# A nanobody against a bacterial CdiI immunity protein

The target was a bacterial protein containing a CdiI immunity domain, of the kind that protects cells from contact-dependent growth inhibition toxins. The binding site was a mostly helical surface, with adjoining loops, that mixed charged and aromatic side chains.

Target sequence: MPYYSEIHYWLSTYCNVGSSDQRAVETFVDCETRERVHSLRTQLYAVSQGKYDEEEFIRQLGRERKNRHGSFQAWAKIMLQWIAQYSRN

Starting nanobody: EVQLVESGGGLVQPGGSLRLSCTTSTSSSLVKERGWYRQAPGKQRELVASILSSGRIYYADSMKGRFTISRDNARNTVFLEMNNLTTEDTAVYYCNALVRVSPRYKKAYWGQGTQVTVSS

Backbone model:
Amino acid sequence: MPYYSEIHYWLSTYCNVGSSDQRAVETFVDCETRERVHSLRTQLYAVSQGKYDEEEFIRQLGRERKNRHGSFQAWAKIMLQWIAQYSRN
Amino acid sequence: EVQLVESGGGLVQPGGSLRLSCTTSTSSSLVKERGWYRQAPGKQRELVASILSSGRIYYADSMKGRFTISRDNARNTVFLEMNNLTTEDTAVYYCNALVRVSPRYKKAYWGQGTQVTVSS
Repeated sequence: MPYYSEIHYWLSTYCNVGSSDQRAVETFVDCETRERVHSLRTQLYAVSQGKYDEEEFIRQLGRERKNRHGSFQAWAKIMLQWIAQYSRN
Repeated sequence: EVQLVESGGGLVQPGGSLRLSCTTSTSSSLVKERGWYRQAPGKQRELVASILSSGRIYYADSMKGRFTISRDNARNTVFLEMNNLTTEDTAVYYCNALVRVSPRYKKAYWGQGTQVTVSS
């Protein structure tokens, strides 16, 4: 299964300060280059298509994210919507 | 290692005002975002306000209208002006900075916190 380095970077850098996922996405889009935002989008798209290890994602992202959204696929789809929203300047 | 030093906390009566300051040890050109968080006893730490290097500002909904974030990049300092304080604002206030530590990576750094106590 692919290693999602950009998701991991986003989580450790933008989420672990106590921000919500939505705020962390907004900050990421504001603070990172367009190239890096595109890389995160690409990885989230793969997750939205089911291309991830469930046990690894529970360990790294937490079961609460899965429970809140129903699945990591659904979580990734919402993340993609937020990226699109905050990329419209 | 980036160090953040907060100051300006203290005891104030309800309705009073305080101004917090936070100075970072690194150049403002490397700082992508500065923020203020607070943690009251028994509660989770929450974002109060932040300012990006672009100047874009965010306030948590509960703080809108009473708190103002500002910065002085030449002095590597961010400020939080707090007005019309209530006992519910009693907390330790933490400065946070998102700093570019290499061409590809950023890291968040925290200060040690400054106590704000609002009581009669």

Residues are numbered sequentially along each chain, not by an antibody scheme. Every structure and binding outcome described here was computed, not measured. Each mutant was made from, and compared with, the best design so far, called the parent.

## CDR2 and CDR3 across the target's helices

The first mutant was S50N+L98G+R104M+A108R. In the parent, Ser50 hydrogen-bonded to target Arg23, Leu98 lay against target Tyr14 and Cys31, Arg104 made a backbone hydrogen bond with target Arg36, and Ala108 grazed target Thr13. Predicted binding was greatly reduced, and no reliable complex emerged. Stripping away the leucine's hydrophobic surface may have contributed, but no mutation was isolated.

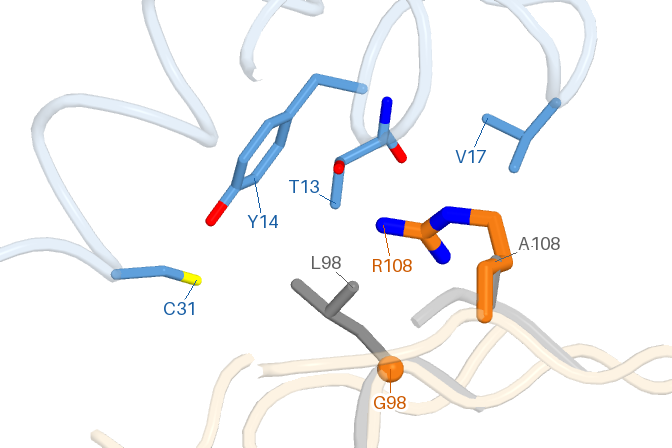
A108R and L98G overlaid on the parent's pose near target Thr13, Tyr14, Val17 and Cys31, with old side chains gray, new ones orange and target residues blue. Here and below, any dashes link polar atoms that lie close in one sampled model; the text follows the consensus of the predictions, so the two can differ.

S54K lengthened a CDR2 residue that had no stable contact with the target. Predicted binding was essentially unchanged, so the parent stayed. The lysine only brushed target Asp30, and nearby opposite charges evidently did not amount to a useful pair.

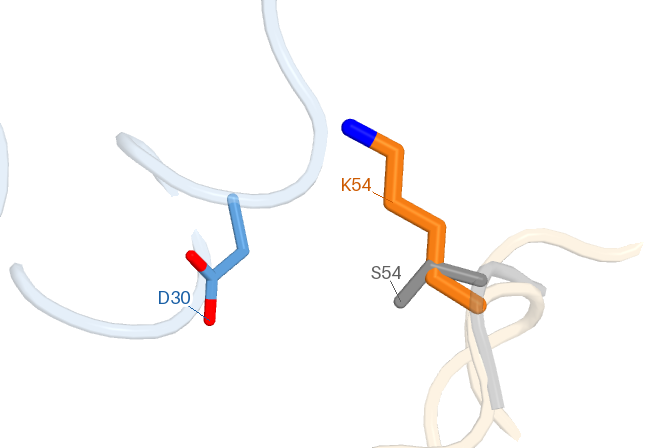
S54K beside target Asp30.

E33R+L52E+Y58Q+N96S altered the binder's Glu33 and Tyr58, which respectively formed a salt bridge with and packed against target Arg23, and Leu52, which rested on target Asp30 and Cys31. Asn96 had no consistent contact. The mutant scored far below the parent and could not be placed with confidence. Repulsion was plausible, since it would put arginine near arginine and glutamate near aspartate.

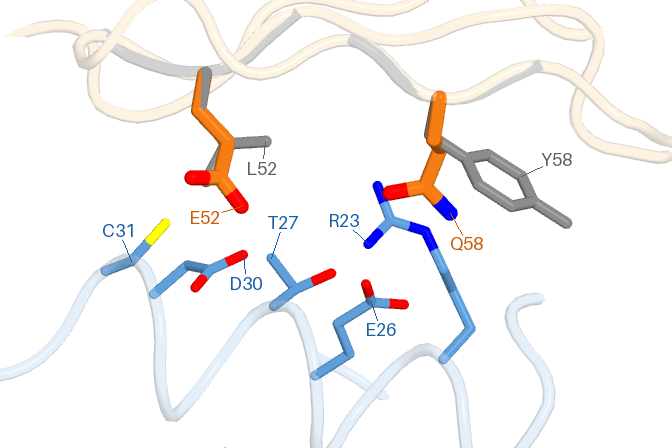
Y58Q and L52E overlaid on the parent's pose near target Arg23, Glu26, Thr27, Asp30 and Cys31.

## Positions 50 and 52 of CDR2

S50P removed the hydroxyl that bonded to target Arg23. It was computed to be unfavorable, and the binding mode became uncertain. Proline also lacks a backbone NH, so it may have disturbed the strand leading into CDR2.

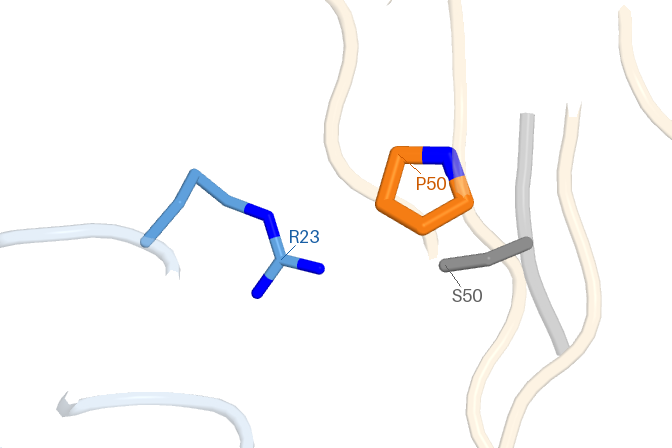
S50P near target Arg23.

L52W put tryptophan where leucine had contacted target Asp30 and Cys31. This mutant was predicted to bind much more weakly, with no dependable pose. The broad, rigid double ring probably could not fit against the target's helix.

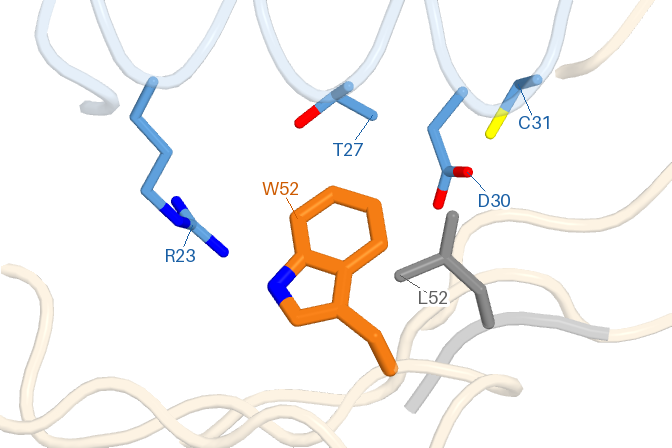
L52W near target Arg23, Thr27, Asp30 and Cys31.

L52M exchanged the same leucine for methionine. Predicted binding was improved, and this became the parent. Met52 lay against target Thr27 and Asp30, perhaps because an unbranched, flexible chain settled there more easily. Elsewhere, the binder's Tyr37, Tyr105 and Lys106 gained packing on target Gly18, Arg36 and Cys31 respectively, while Leu98 lost Cys31, suggesting a small shift of the whole interface.

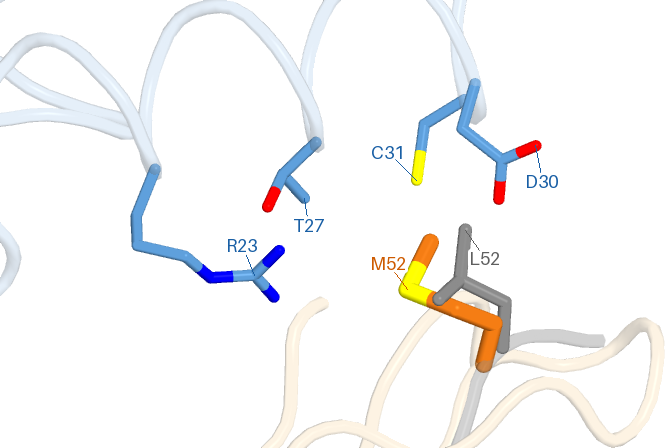
L52M near target Arg23, Thr27, Asp30 and Cys31.

## CDR1, CDR3 and the charged contacts

In K32V+E33D+S54K+Y105W, the binder's Lys32 had been skimming target Cys31, Glu33 target Arg23 and Thr27, and Ser54 target Asp30, while Tyr105 packed against target Tyr9 and Arg36. The combination scored below the parent. Val32 now rested on Cys31 and the other replacements kept much the same partners, so the contacts did not explain the decline.

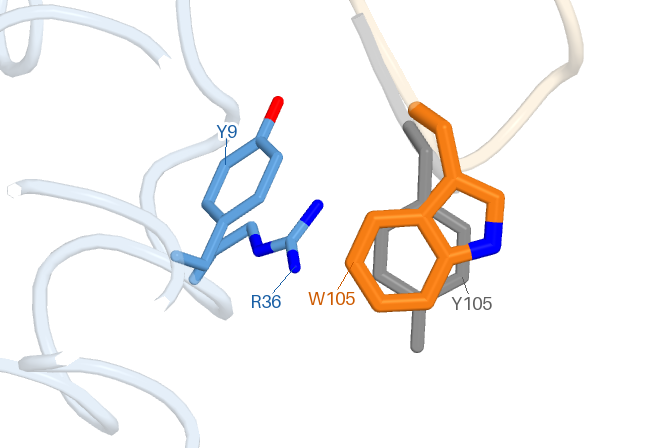
Y105W beside target Tyr9 and Arg36.

R56K+L98E+R104S+K106R changed Leu98, which sat on target Tyr14, and the binder's Arg56, Arg104 and Lys106, which formed salt bridges with target Asp30, Glu6 and Glu32 respectively. Arg104 and Lys106 also made backbone hydrogen bonds with target Arg36 and Tyr9. The set was computed to be strongly unfavorable and yielded no trustworthy complex. Burying a carboxylate at 98 and removing the charge at 104 were both plausible costs.

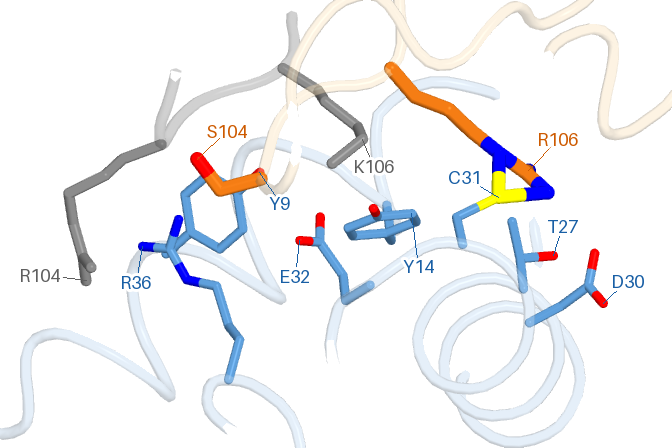
K106R and R104S near target Tyr9, Tyr14, Cys31, Glu32 and Arg36.

S50G+M52L+Y58E+R104Y restored the original leucine in place of Met52, which lay on target Thr27 and Asp30. It also replaced Ser50 and Tyr58, which respectively grazed and packed against target Arg23, and Arg104, the partner of target Glu6 and Arg36. Predicted binding was sharply reduced, and the pose was unresolved. Losing the ring at 58 and the salt bridge at 104 may have compounded the reversal at 52.

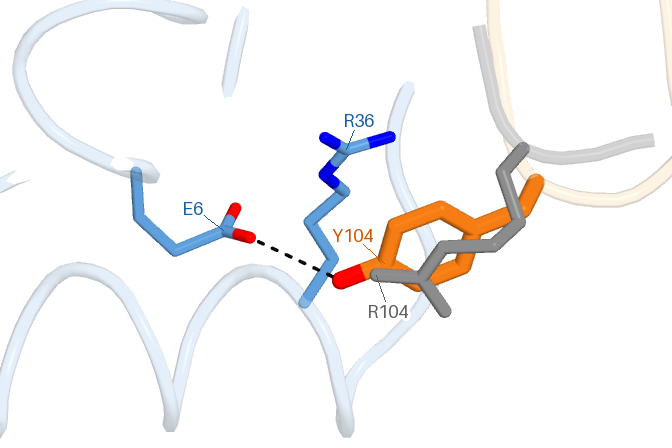
R104Y near target Glu6 and Arg36.

R56K+Y58F made conservative changes to the binder's Arg56, paired with target Asp30, and Tyr58, set against target Arg23. The mutant was predicted to bind more weakly. Phe58 kept its packing, but Lys56 paired with target Glu26 instead; Leu98 regained target Cys31 and Tyr37 left target Gly18. Lysine may have substituted poorly for arginine's broad guanidinium group, although the missing tyrosine hydroxyl could also have mattered.

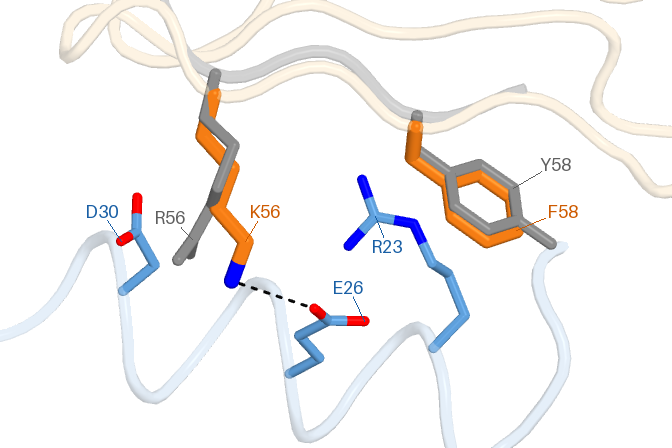
R56K and Y58F near target Arg23, Glu26 and Asp30.

E33D+R56N shortened both the binder's Glu33, in light contact with target Arg23 and Thr27, and Arg56, the partner of target Asp30. It scored far below the parent, without a credible docked arrangement. Neutral asparagine could not preserve the salt bridge, which seemed the likelier cause.

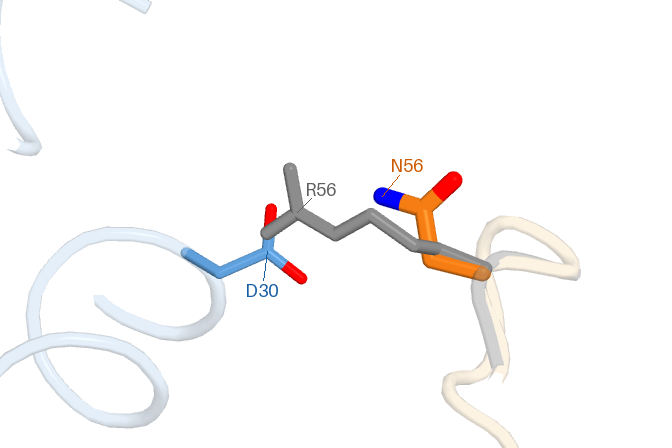
R56N overlaid on the parent's pose beside target Asp30.

## Aromatic positions and their neighbors

M52Y+A108F introduced rings at Met52, which contacted target Thr27 and Asp30, and at Ala108, which only just reached target Thr13 and Val17. The pair was computed to be favorable and was carried forward. Tyr52 hydrogen-bonded to target Arg23 and Thr27 and packed along Thr27, Asp30 and Cys31, while Phe108 covered target Tyr14 and Val17. The binder's Lys32 and Leu98 gained packing on Cys31, as Lys106 lost it and Tyr105 left target Arg36. Either ring could have supplied the gain: tyrosine is narrower than tryptophan and offers a hydroxyl, and phenylalanine reached hydrophobic surface that alanine hardly could.

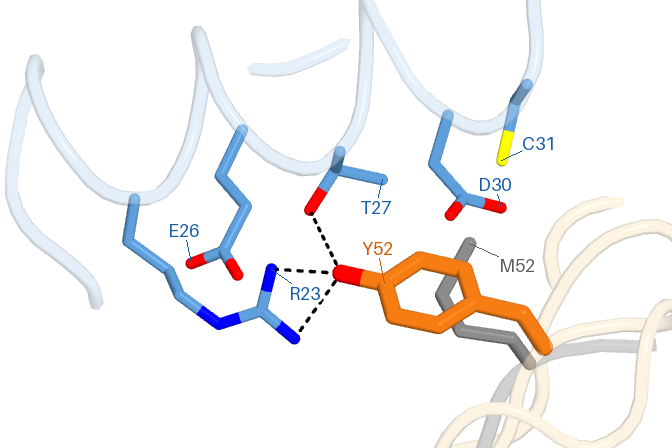
M52Y near target Arg23, Glu26, Thr27, Asp30 and Cys31.

Y105P replaced the CDR3 ring that lay against target Tyr9. Predicted binding was greatly reduced. Proline still packed on Tyr9, but the binder's neighboring Arg104 lost both its salt bridge to target Glu6 and its backbone hydrogen bond with target Arg36. Proline's constrained backbone probably reshaped the loop, so the damage appeared next door.

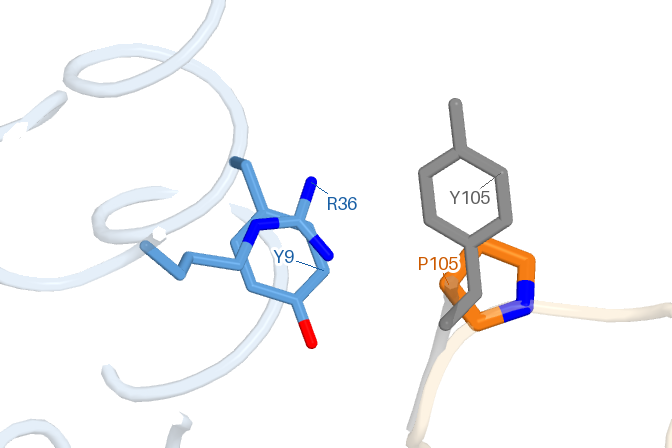
Y105P near target Tyr9 and Arg36.

K32S+Y52G+S54K+K106H changed the binder's Lys32, resting on target Cys31; Tyr52, with its hydrogen bonds and packing around target Thr27; Ser54, grazing target Asp30; and Lys106, salt-bridged to target Glu32. The mutant was predicted to bind more tightly and became the parent. Gly52 kept only a slight contact with Asp30, but Lys54 hydrogen-bonded to that residue's backbone, and the binder's Arg56 and Glu33 gained packing on Asp30 and Thr27 respectively. Ser32 stayed on Cys31. His106 hydrogen-bonded to Glu32 and retained the backbone bond with target Tyr9, while Phe108 lost target Tyr14. Removing the ring may have let CDR2 approach more closely, which could explain why S54K, neutral alone, now found a partner. No single mutation could be credited.

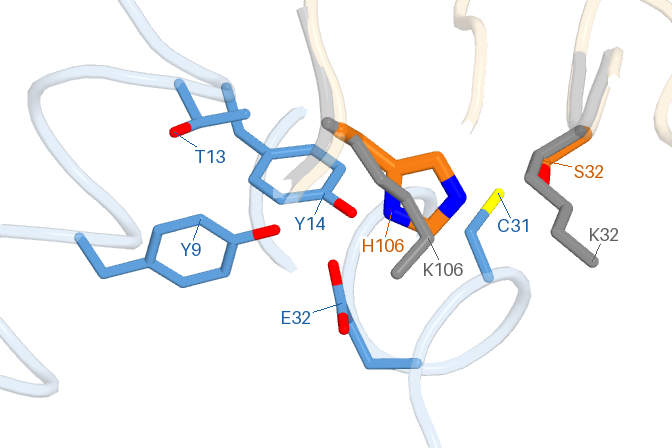
K106H and K32S near target Tyr9, Thr13, Tyr14, Cys31 and Glu32.

## The acidic patch and the hydrophobic edge

R56S+R100Y replaced the binder's Arg56, which now packed against and formed salt bridges with target Glu26 and Asp30, and Arg100, which brushed target Cys31. It was computed to be strongly unfavorable. Ser56 managed only a hydrogen bond to Asp30, and Tyr100 remained peripheral. The binder's Glu33 and Ser50 re-engaged target Arg23, but framework Tyr37 and Leu47 lost their packing and backbone bond, respectively, with target Gly18. Losing the arginine probably loosened the binder's seating.

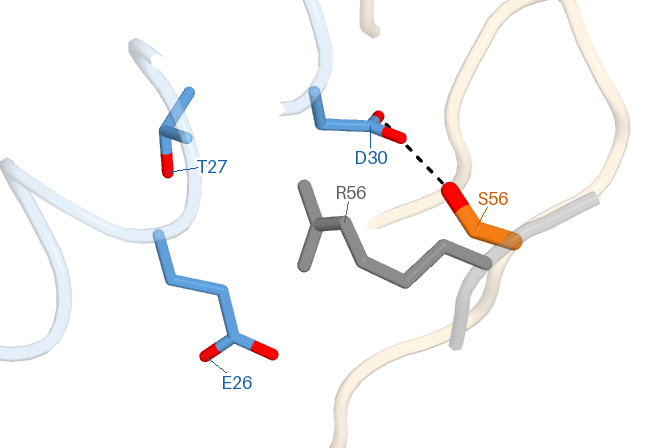
R56S near target Glu26, Thr27 and Asp30.

R56K+Y58W+L98W+F108Y altered that same arginine, along with Tyr58 on target Arg23, Leu98 on target Tyr14 and Cys31, and Phe108 on target Val17. The mutant scored far below the parent, and its placement was unreliable. The tryptophans may have crowded the interface, on top of any cost from lysine at 56.

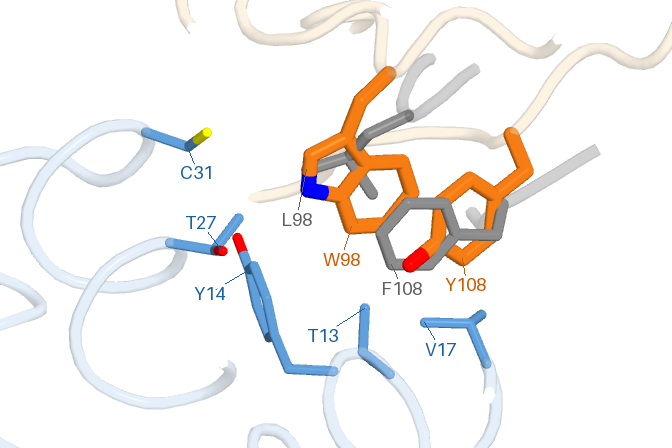
L98W and F108Y near target Thr13, Tyr14, Val17, Thr27 and Cys31.

## What this target wants from a binder

The best design carried K32S+L52G+S54K+K106H+A108F. It was predicted to bind much more tightly than the starting nanobody, with a confidently modelled interface.

Final nanobody: EVQLVESGGGLVQPGGSLRLSCTTSTSSSLVSERGWYRQAPGKQRELVASIGSKGRIYYADSMKGRFTISRDNARNTVFLEMNNLTTEDTAVYYCNALVRVSPRYHKFYWGQGTQVTVSS

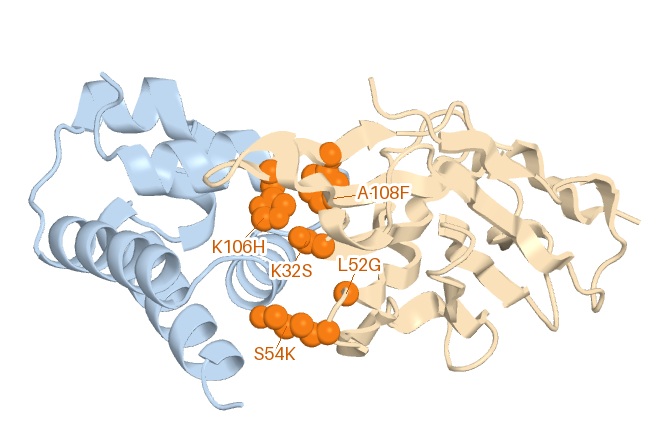
The final complex, with the target pale blue, the binder pale orange and side chains that differ from the start as orange spheres.

The predictions favored arginine at binder position 56, spanning target Glu26 and Asp30. Every mutant that replaced it scored lower, even with lysine, although it was never changed alone. They also favored retaining Tyr58 against target Arg23 and a medium-sized hydrophobic residue, Leu98, against target Tyr14 and Cys31.

In CDR3, the preferred arrangement had Arg104 paired with target Glu6, Tyr105 against target Tyr9, and a hydrogen-bond donor at 106 facing target Glu32. Phe108 joined framework Tyr37, Leu47 and Trp110 around the target loop from Val17 to Ser19, a patch that suited nonpolar side chains.

Position 52 depended on context. Methionine was computed to improve on leucine, while tyrosine and glycine each appeared in favorable combinations, glycine alongside Lys54 bonded to the backbone of target Asp30. The clearest things to avoid, each unfavorable on its own in the predictions, were tryptophan at 52 and proline at 50 or 105. Combinations that put like charges together or removed salt bridges and packing at once also fared poorly.